The target is ketosteroid isomerase.

Target sequence: MLNRKFVEEVFNFLCTDPQPFLERVSNNVHWTVKGTHKMAGEYNSKKDLVERAFAGIGRVLQEGKVMMKIKRILVDGDYAVAEMESICTALNGRRYNNTYCWIVKFENGLITEGTAYVDSALVQQILDENL

Starting minibinder sequence: SANALLDAFEDMDDFMRFFSRQYPHFKHRLSPEDREFYERVKKNPGNFTEEEKERLVRILNQFMFFI

The two are predicted to dock like this:
Amino acid sequence: MLNRKFVEEVFNFLCTDPQPFLERVSNNVHWTVKGTHKMAGEYNSKKDLVERAFAGIGRVLQEGKVMMKIKRILVDGDYAVAEMESICTALNGRRYNNTYCWIVKFENGLITEGTAYVDSALVQQILDENL
Amino acid sequence: SANALLDAFEDMDDFMRFFSRQYPHFKHRLSPEDREFYERVKKNPGNFTEEEKERLVRILNQFMFFI
């Protein structure tokens, strides 16, 4: 059974240091970003996820660092749901204060599947204004 | 550990090609010491020490953002 405290520890790494978080992501992860914005789509490996993260929204944030706050975590079976907020500023000064819902599956302590829901309008607006 | 990001790439050559593509976008945010470090290791491609690998990873981790 997936332990709630373990899940909280994994997601709290996003708020501080992505390296321990990446240790909990399978190299063969299947990750889906929902929406119609430029970052939307399927990522079929950890390398793909990392490369796409650097190629998109990360390039247009002043902080250069994920500033996430966890709002709520739910656990059911092998799945976890994390509601989160970002607190970031784009290069043009617009706030990127987005809301996130991630649904992930853990297998043997690693994330093997993930689906990310975000405010697509804000993602696309930030990308259009700063790319 | 520093190796988690590296493990996503095929080898250090693959990682360094990726790093070099990203560097222009964040170079101005790096300390003078980290800029000098990168320029030094870039000029001497070859065997990277574990300490050098860890430092390269720490530099990239400053600018990683997940959707």
């Amino acid at each position: 059974m997936l332990n709630r405290k373990f899940v909280e520890e994994v997601f709290n790494f996003l708020c501080t240091d992505p390296q321990p978080f990446l240790e909990r992501v399978s190299n063969n992860v299947h990750w889906t970003v929902k929406g119609t914005h430029k970052m939307a789509g399927e990522y079929n490996s950890k390398k793909d996820l990392v490369e796409r993260a650097f190629a998109g929204i990360g390039r247009v944030l002043q902080e250069g660092k994920v500033m996430m706050k966890i709002k709520r975590i739910l656990v059911d079976g092998d799945y976890a749901v994390a509601e989160m907020e970002s607190i970031c500023t784009a290069l043009n000064g617009r706030r990127y204060n987005n809301t996130y819902c991630w649904i992930v599956k853990f297998e043997n302590g690693l994330i093997t599947e993930g689906t990310a829901y975000v405010d697509s309008a804000l993602v696309q607006q930030i990308l259009d204004e700063n790319l | 550990s520093a190796n988690a990001l590296l493990d996503a790439f095929e080898d250090m050559d693959d990682f360094m090609r990726f790093f070099s593509r990203q560097y222009p976008h964040f170079k101005h945010r790096l300390s003078p010491e980290d800029r000098e470090f990168y320029e030094r290791v870039k000029k001497n491609p070859g065997n990277f020490t574990e300490e050098e690998k860890e430092r390269l990873v720490r530099i990239l981790n400053q600018f990683m953002f997940f959707i």

Every structure and every effect on binding described here is a computer prediction, not a measurement.

What does F9E do, in the loop after the binder's first helix?

Prediction: It is expected to hurt badly. Binder Phe9 lies against target Lys47, Val50 and Glu51, and with glutamate there the variant has no reliable bound arrangement. A negative charge might suit the lysine, but it probably costs more to lose the ring's nonpolar cover and put one acid beside another.

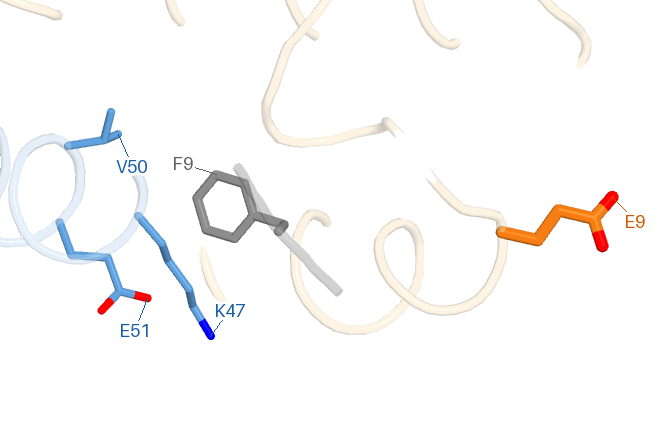
F9E laid onto the earlier pose, with the old side chain gray, the new one orange, and target Lys47, Val50 and Glu51 blue. The close-ups each come from a single predicted structure, whose polar contacts are dashed; some don't hold up in repeat predictions, and the text doesn't count them.

How does the starting design respond to F65T, in its C-terminal tail?

Prediction: The change is computed to be about neutral. Binder Phe65 rests among target Ile57, Leu61, Val66 and Tyr96. Threonine keeps the Val66 contact and hydrogen-bonds to that residue's backbone, while its own backbone pairs with target Ala53. These bonds may offset the lost nonpolar surface. The start remains the running best.

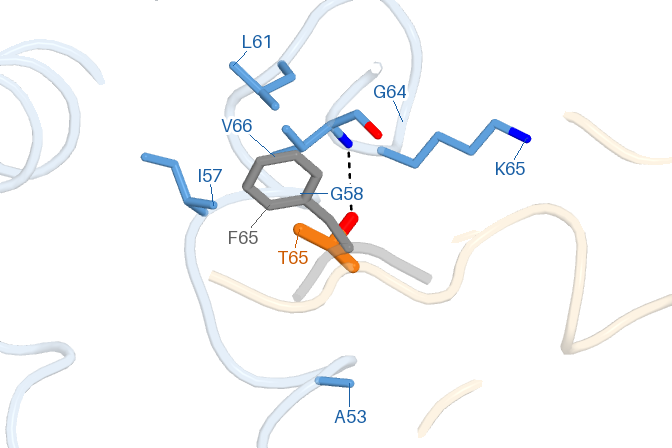
F65T, with target Ala53, Ile57, Leu61 and Val66.

What if I67V shortens the binder's last side chain?

Prediction: Little difference is expected. Binder Ile67 touches target Val33 and Met39, with a backbone hydrogen bond to target Trp102. Valine instead meets target Met39 and Ile57. One branched nonpolar residue seems able to stand in for the other, and the change is not kept.

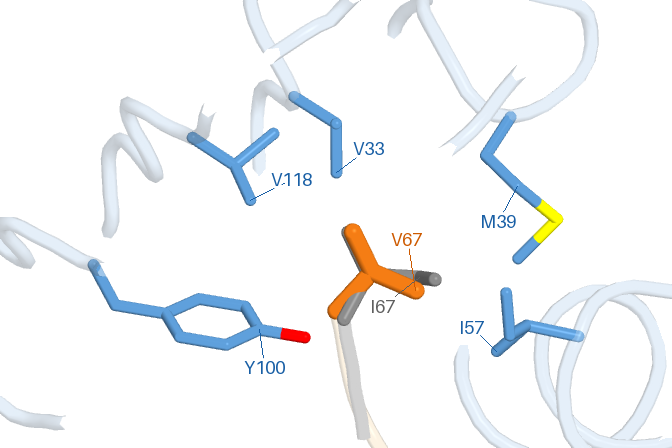
I67V, with target Val33, Met39 and Ile57.

What follows from L5K, in the binder's first helix?

Prediction: This is computed to be strongly unfavorable. Binder Leu5 sits against target Leu22 and Val50, and the lysine variant cannot be placed on the target with confidence. The likely cost is pulling a charged group out of water onto a nonpolar patch.

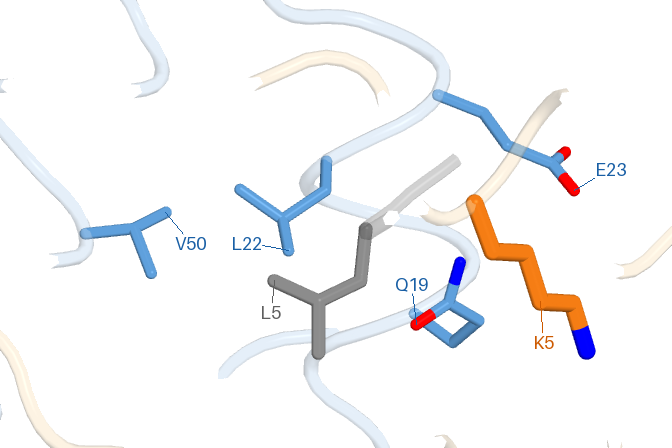
L5K laid onto the earlier pose, with target Gln19, Leu22, Glu23 and Val50.

How do F18M in the second helix and F65N in the tail fare together?

Prediction: The pair is expected to hurt greatly. Binder Phe18 covers target Val50, Glu51 and Phe54, while binder Phe65 occupies the patch around target Leu61 and Val66. Without these rings, no dependable complex emerges. The tolerance for threonine at position 65 casts suspicion on F18M, but asparagine is more polar than threonine, so either change could be responsible.

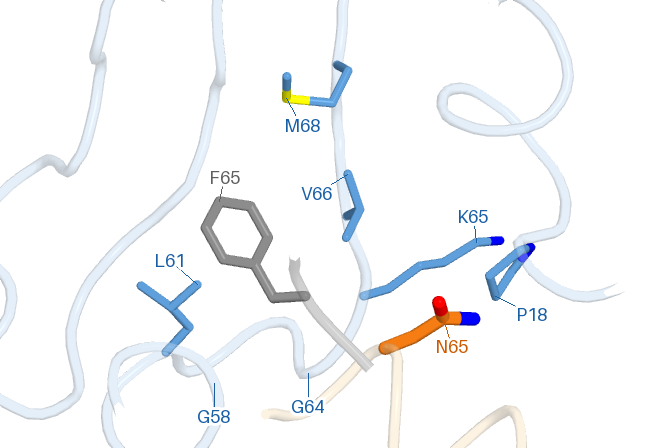
F65N laid onto the earlier pose, with target Gly58, Leu61, Val66 and Met68.

And F18E with Q22Y, both in the second helix?

Prediction: The combination is computed to be highly unfavorable. In the running best, binder Phe18 and Gln22 both touch target Phe54, and the glutamine hydrogen-bonds to target Arg59. The variant's placement is uncertain. An acid near target Glu51 could be repelled, and a bulky tyrosine could disrupt the bond to the arginine, but the effects cannot be separated.

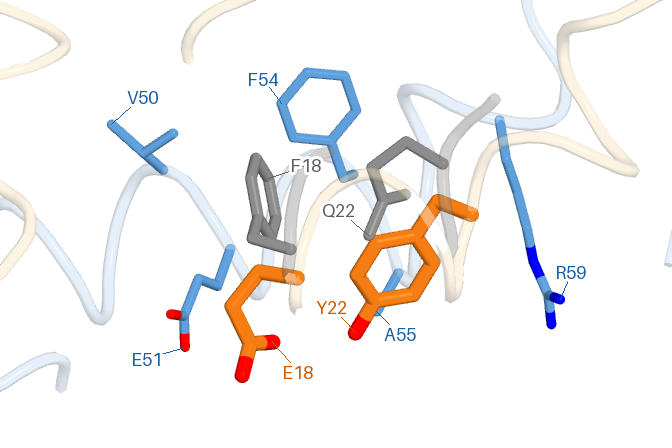
F18E and Q22Y, with target Val50, Glu51, Phe54 and Arg59.

What about S1R at the binder's N-terminus, together with D7Q in the first helix?

Prediction: They are expected to leave things much as they were. Binder Ser1 only grazes target Glu23, and arginine finds no steady partner. Binder Asp7 has a backbone hydrogen bond to target Asn27, which glutamine merely brushes. These positions appear peripheral, and the starting design stays in place.

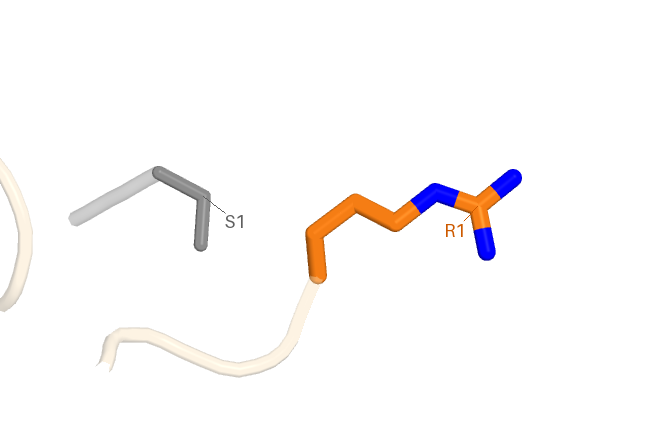
S1R, with the old binder laid onto the new pose and no target residue near enough to draw.

What happens when A8I in the first helix accompanies Q22E in the second?

Prediction: Together they are expected to help. Binder Ala8 touches target Lys46 and Lys47, and the larger isoleucine also reaches target Val50, which binder Leu5 and Phe9 cease to touch. Binder residue 22 stays against target Phe54, while its hydrogen bond to target Arg59 becomes a salt bridge. Added nonpolar bulk, charge pairing or both could explain the gain. This variant becomes the running best.

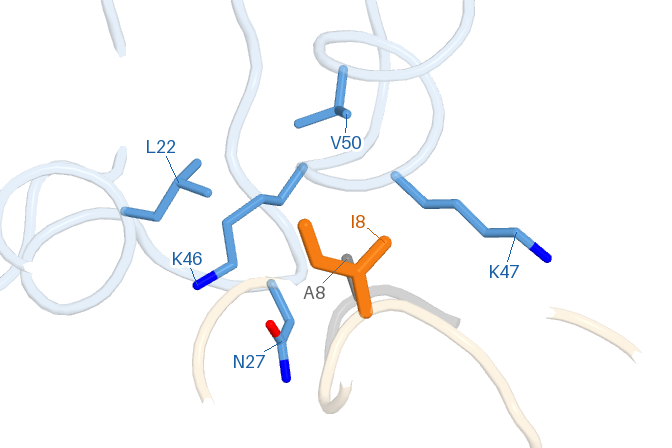
A8I, with target Lys46, Lys47 and Val50.

On this new background, what does I67F do at the tip of the tail?

Prediction: It is computed to be unfavorable. Phenylalanine keeps isoleucine's contacts with target Val33 and Met39 and adds target Trp31, Tyr43 and Leu49, while its backbone hydrogen bond moves from target Trp102 to Tyr100. The wider contact does not explain the loss, though fitting the ring may displace the tail. Isoleucine stays.

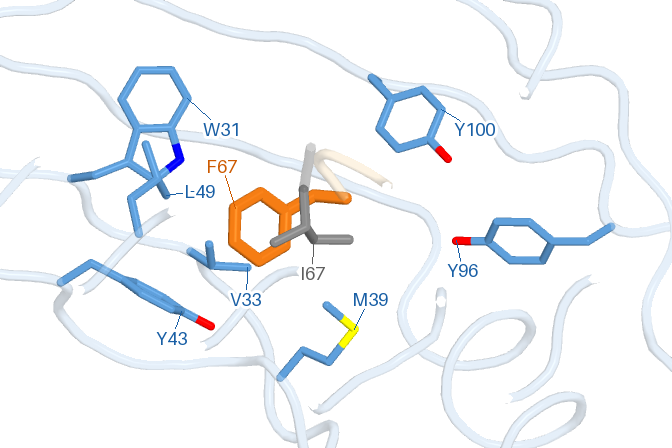
I67F, with target Trp31, Val33, Met39, Tyr43 and Leu49.

What is the effect of H25F, in the second helix?

Prediction: The change is computed to be favorable. Binder His25 leans on target Arg59, and phenylalanine does the same. A nonpolar aromatic face may suit the arginine better, perhaps through a cation–π interaction, although the unchanged partner leaves the reason open. H25F is carried forward.

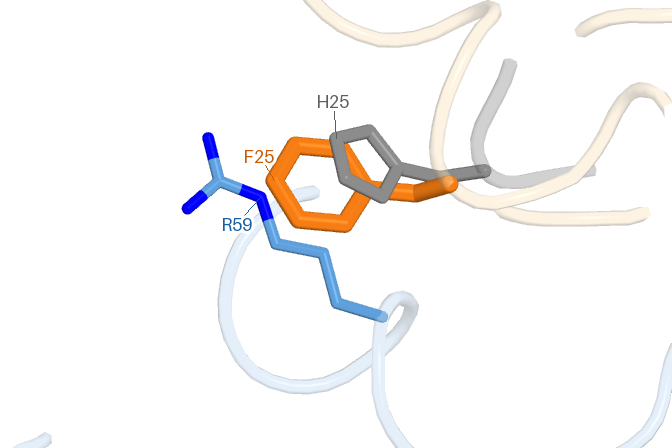
H25F, with target Arg59.

Where does F18A in the second helix, combined with I67Y in the tail, lead?

Prediction: This variant is expected to hurt severely. In the running best, binder Phe18 now contacts target Glu51 and Ala55, and binder Ile67 nestles among target Val33, Met39, Ala53, Phe54 and Val123. No trustworthy pose remains after the changes. Alanine removes most of one side chain, while tyrosine adds a ring where phenylalanine was already disfavored, so both may contribute.

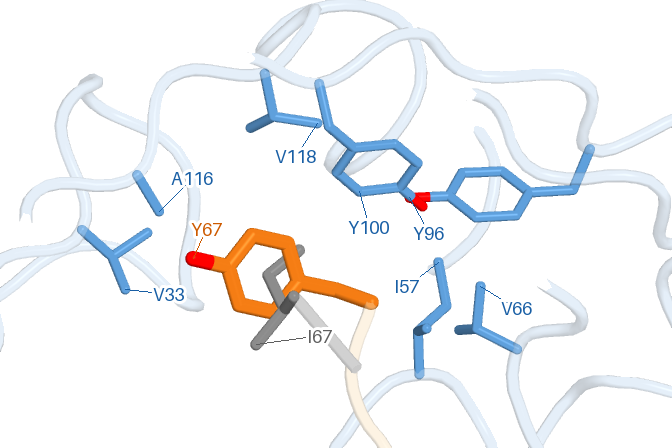
I67Y, with target Val33, Ile57, Tyr96 and Tyr100.

How does R21H, in the second helix, compare with the running best?

Prediction: It is expected to hurt. Binder Arg21 hydrogen-bonds to the backbone of target Glu51, despite lying near the like charge of target Arg59. Histidine loses that bond and only skims the target arginine. The long side chain's reach seems to be worth more than any relief from repulsion, and Arg21 stays in the binder.

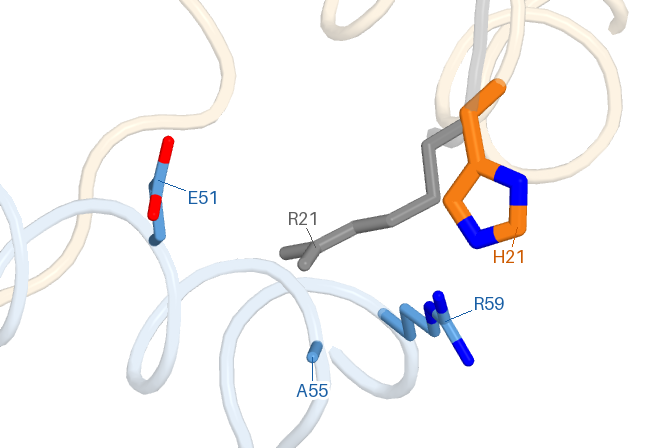
R21H, with target Glu51, Ala55 and Arg59.

What comes of pairing E22A in the second helix with F66Y in the tail?

Prediction: The result is computed to be very unfavorable. Binder Ala22 touches target Phe54 but gives up glutamate's salt bridge to target Arg59. Binder Tyr66 keeps phenylalanine's contacts with target Leu14, Pro18, Phe21 and Trp102 and its backbone bond to target Tyr100, but loses target Phe54. The missing charge pair and a hydroxyl in a nonpolar pocket are both plausible costs.

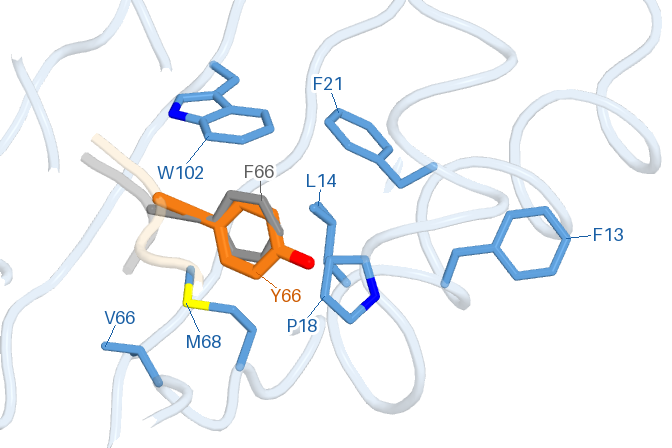
F66Y, with target Leu14, Pro18, Phe21 and Trp102.

What if I67E puts an acidic side chain at the end of the tail?

Prediction: The change is expected to hurt. Glutamate forms a salt bridge with target Arg52 and hydrogen bonds involving target Ile57 and Trp102. It stays against target Met39 but abandons isoleucine's contacts with target Val33, Ala53, Phe54 and Val123. The new polar interactions apparently do not repay the lost nonpolar burial.

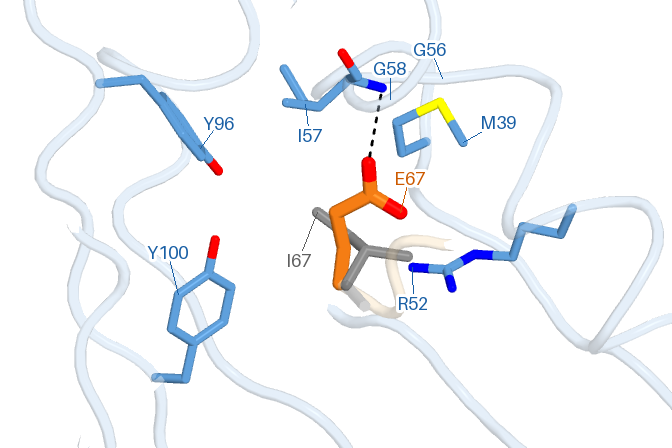
I67E, with target Met39, Arg52 and Ile57.

How does I67V fare now that the binder carries A8I, Q22E and H25F?

Prediction: It is again computed to be roughly neutral. Valine retains target Val33, Met39 and Ala53, exchanges target Phe54 and Val123 for Ile57, and gains a backbone hydrogen bond to target Trp102. This suggests that a compact aliphatic side chain matters more than its exact neighbors. The running best keeps isoleucine.

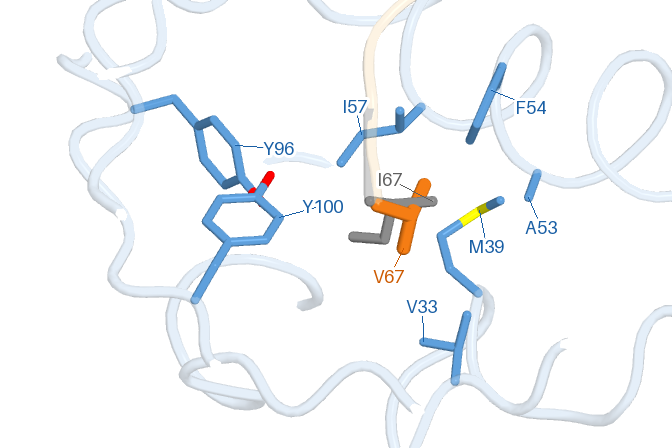
I67V, with target Val33, Met39, Ala53 and Ile57.

What does M64L do at the base of the tail?

Prediction: It is expected to help. Binder Met64 lies against target Val50, Phe54 and Ala55. Leucine lets go of the valine and keeps the others, while binder Ile67 gains a backbone hydrogen bond to target Trp31. Being less flexible than methionine, leucine may seat the tail at a smaller cost in lost motion. M64L joins the running best.

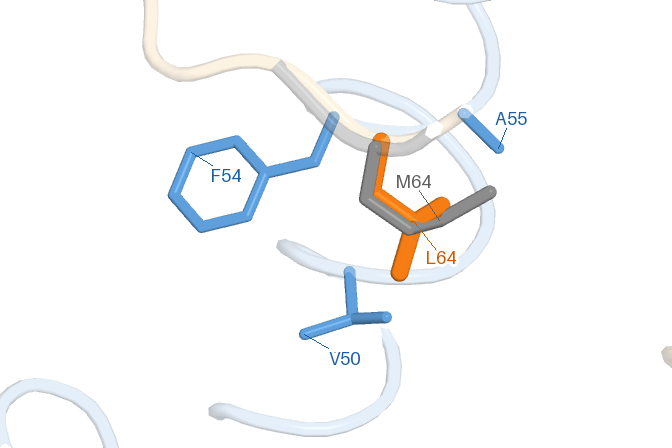
M64L, with target Val50, Phe54 and Ala55.

What results when R29F in the second helix is combined with I67V in the tail?

Prediction: The pair is computed to be unfavorable. Binder Arg29 forms a salt bridge with target Glu63, hydrogen-bonds to the backbone of target Leu61 and touches target Leu91. Phenylalanine simply rests on target Gln62 and Glu63. Binder Val67, meanwhile, loses target Ala53, Ile57 and Val123. Since I67V alone was neutral earlier, losing the arginine is the likelier cause, though valine was never tried alone with M64L present. Neither change is kept.

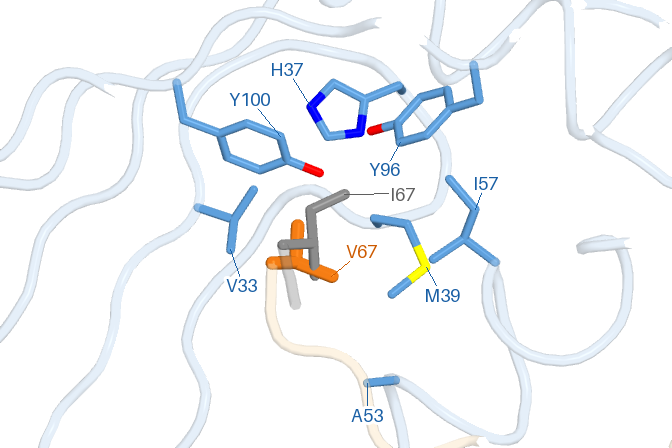
I67V, with target Val33, Met39, Ala53 and Ile57.

The best design overall carries A8I, Q22E, H25F and M64L. It is computed to be far more favorable than the start, with a confidently modelled interface.

Final sequence: SANALLDIFEDMDDFMRFFSREYPFFKHRLSPEDREFYERVKKNPGNFTEEEKERLVRILNQFLFFI

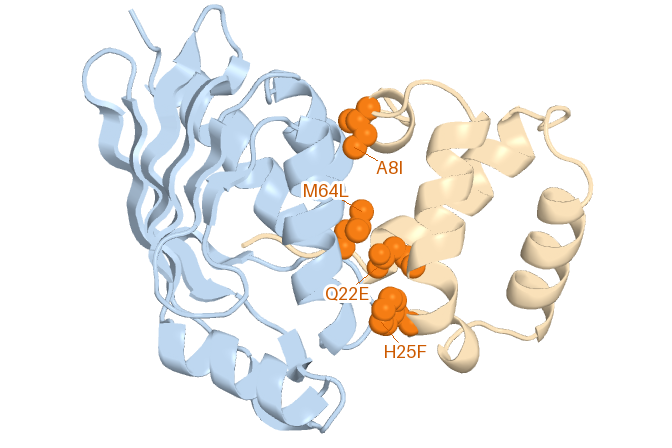
The final complex, with the target pale blue, the binder pale orange, and the side chains changed by A8I, Q22E, H25F and M64L as orange spheres.

What, then, does this target want from a binder? The predictions favor a nonpolar tail that also offers backbone hydrogen bonds: binder Leu64 against target Phe54 and Ala55, binder Phe66 in the pocket around target Phe21 and Trp102, and isoleucine or valine at position 67 beside target Val33 and Met39. Position 65 seems more forgiving, accepting threonine in the starting design.

Along the helices, they favor nonpolar residues at binder positions 5, 8, 9 and 18, with binder Glu22 and Phe25 offering an acid and a ring to target Arg59. The support for binder Ile8 and Glu22 comes from their joint introduction. Arginines at binder positions 21 and 29 appear worth keeping for their reach to the target's backbone and, from position 29, to target Glu63.

The predictions disfavor lysine at binder position 5, glutamate at 9, histidine at 21, and a ring or an acid at 67. Every variant that replaces binder Phe18 also fares much worse, as does E22A with F66Y, although these warnings rest on paired changes.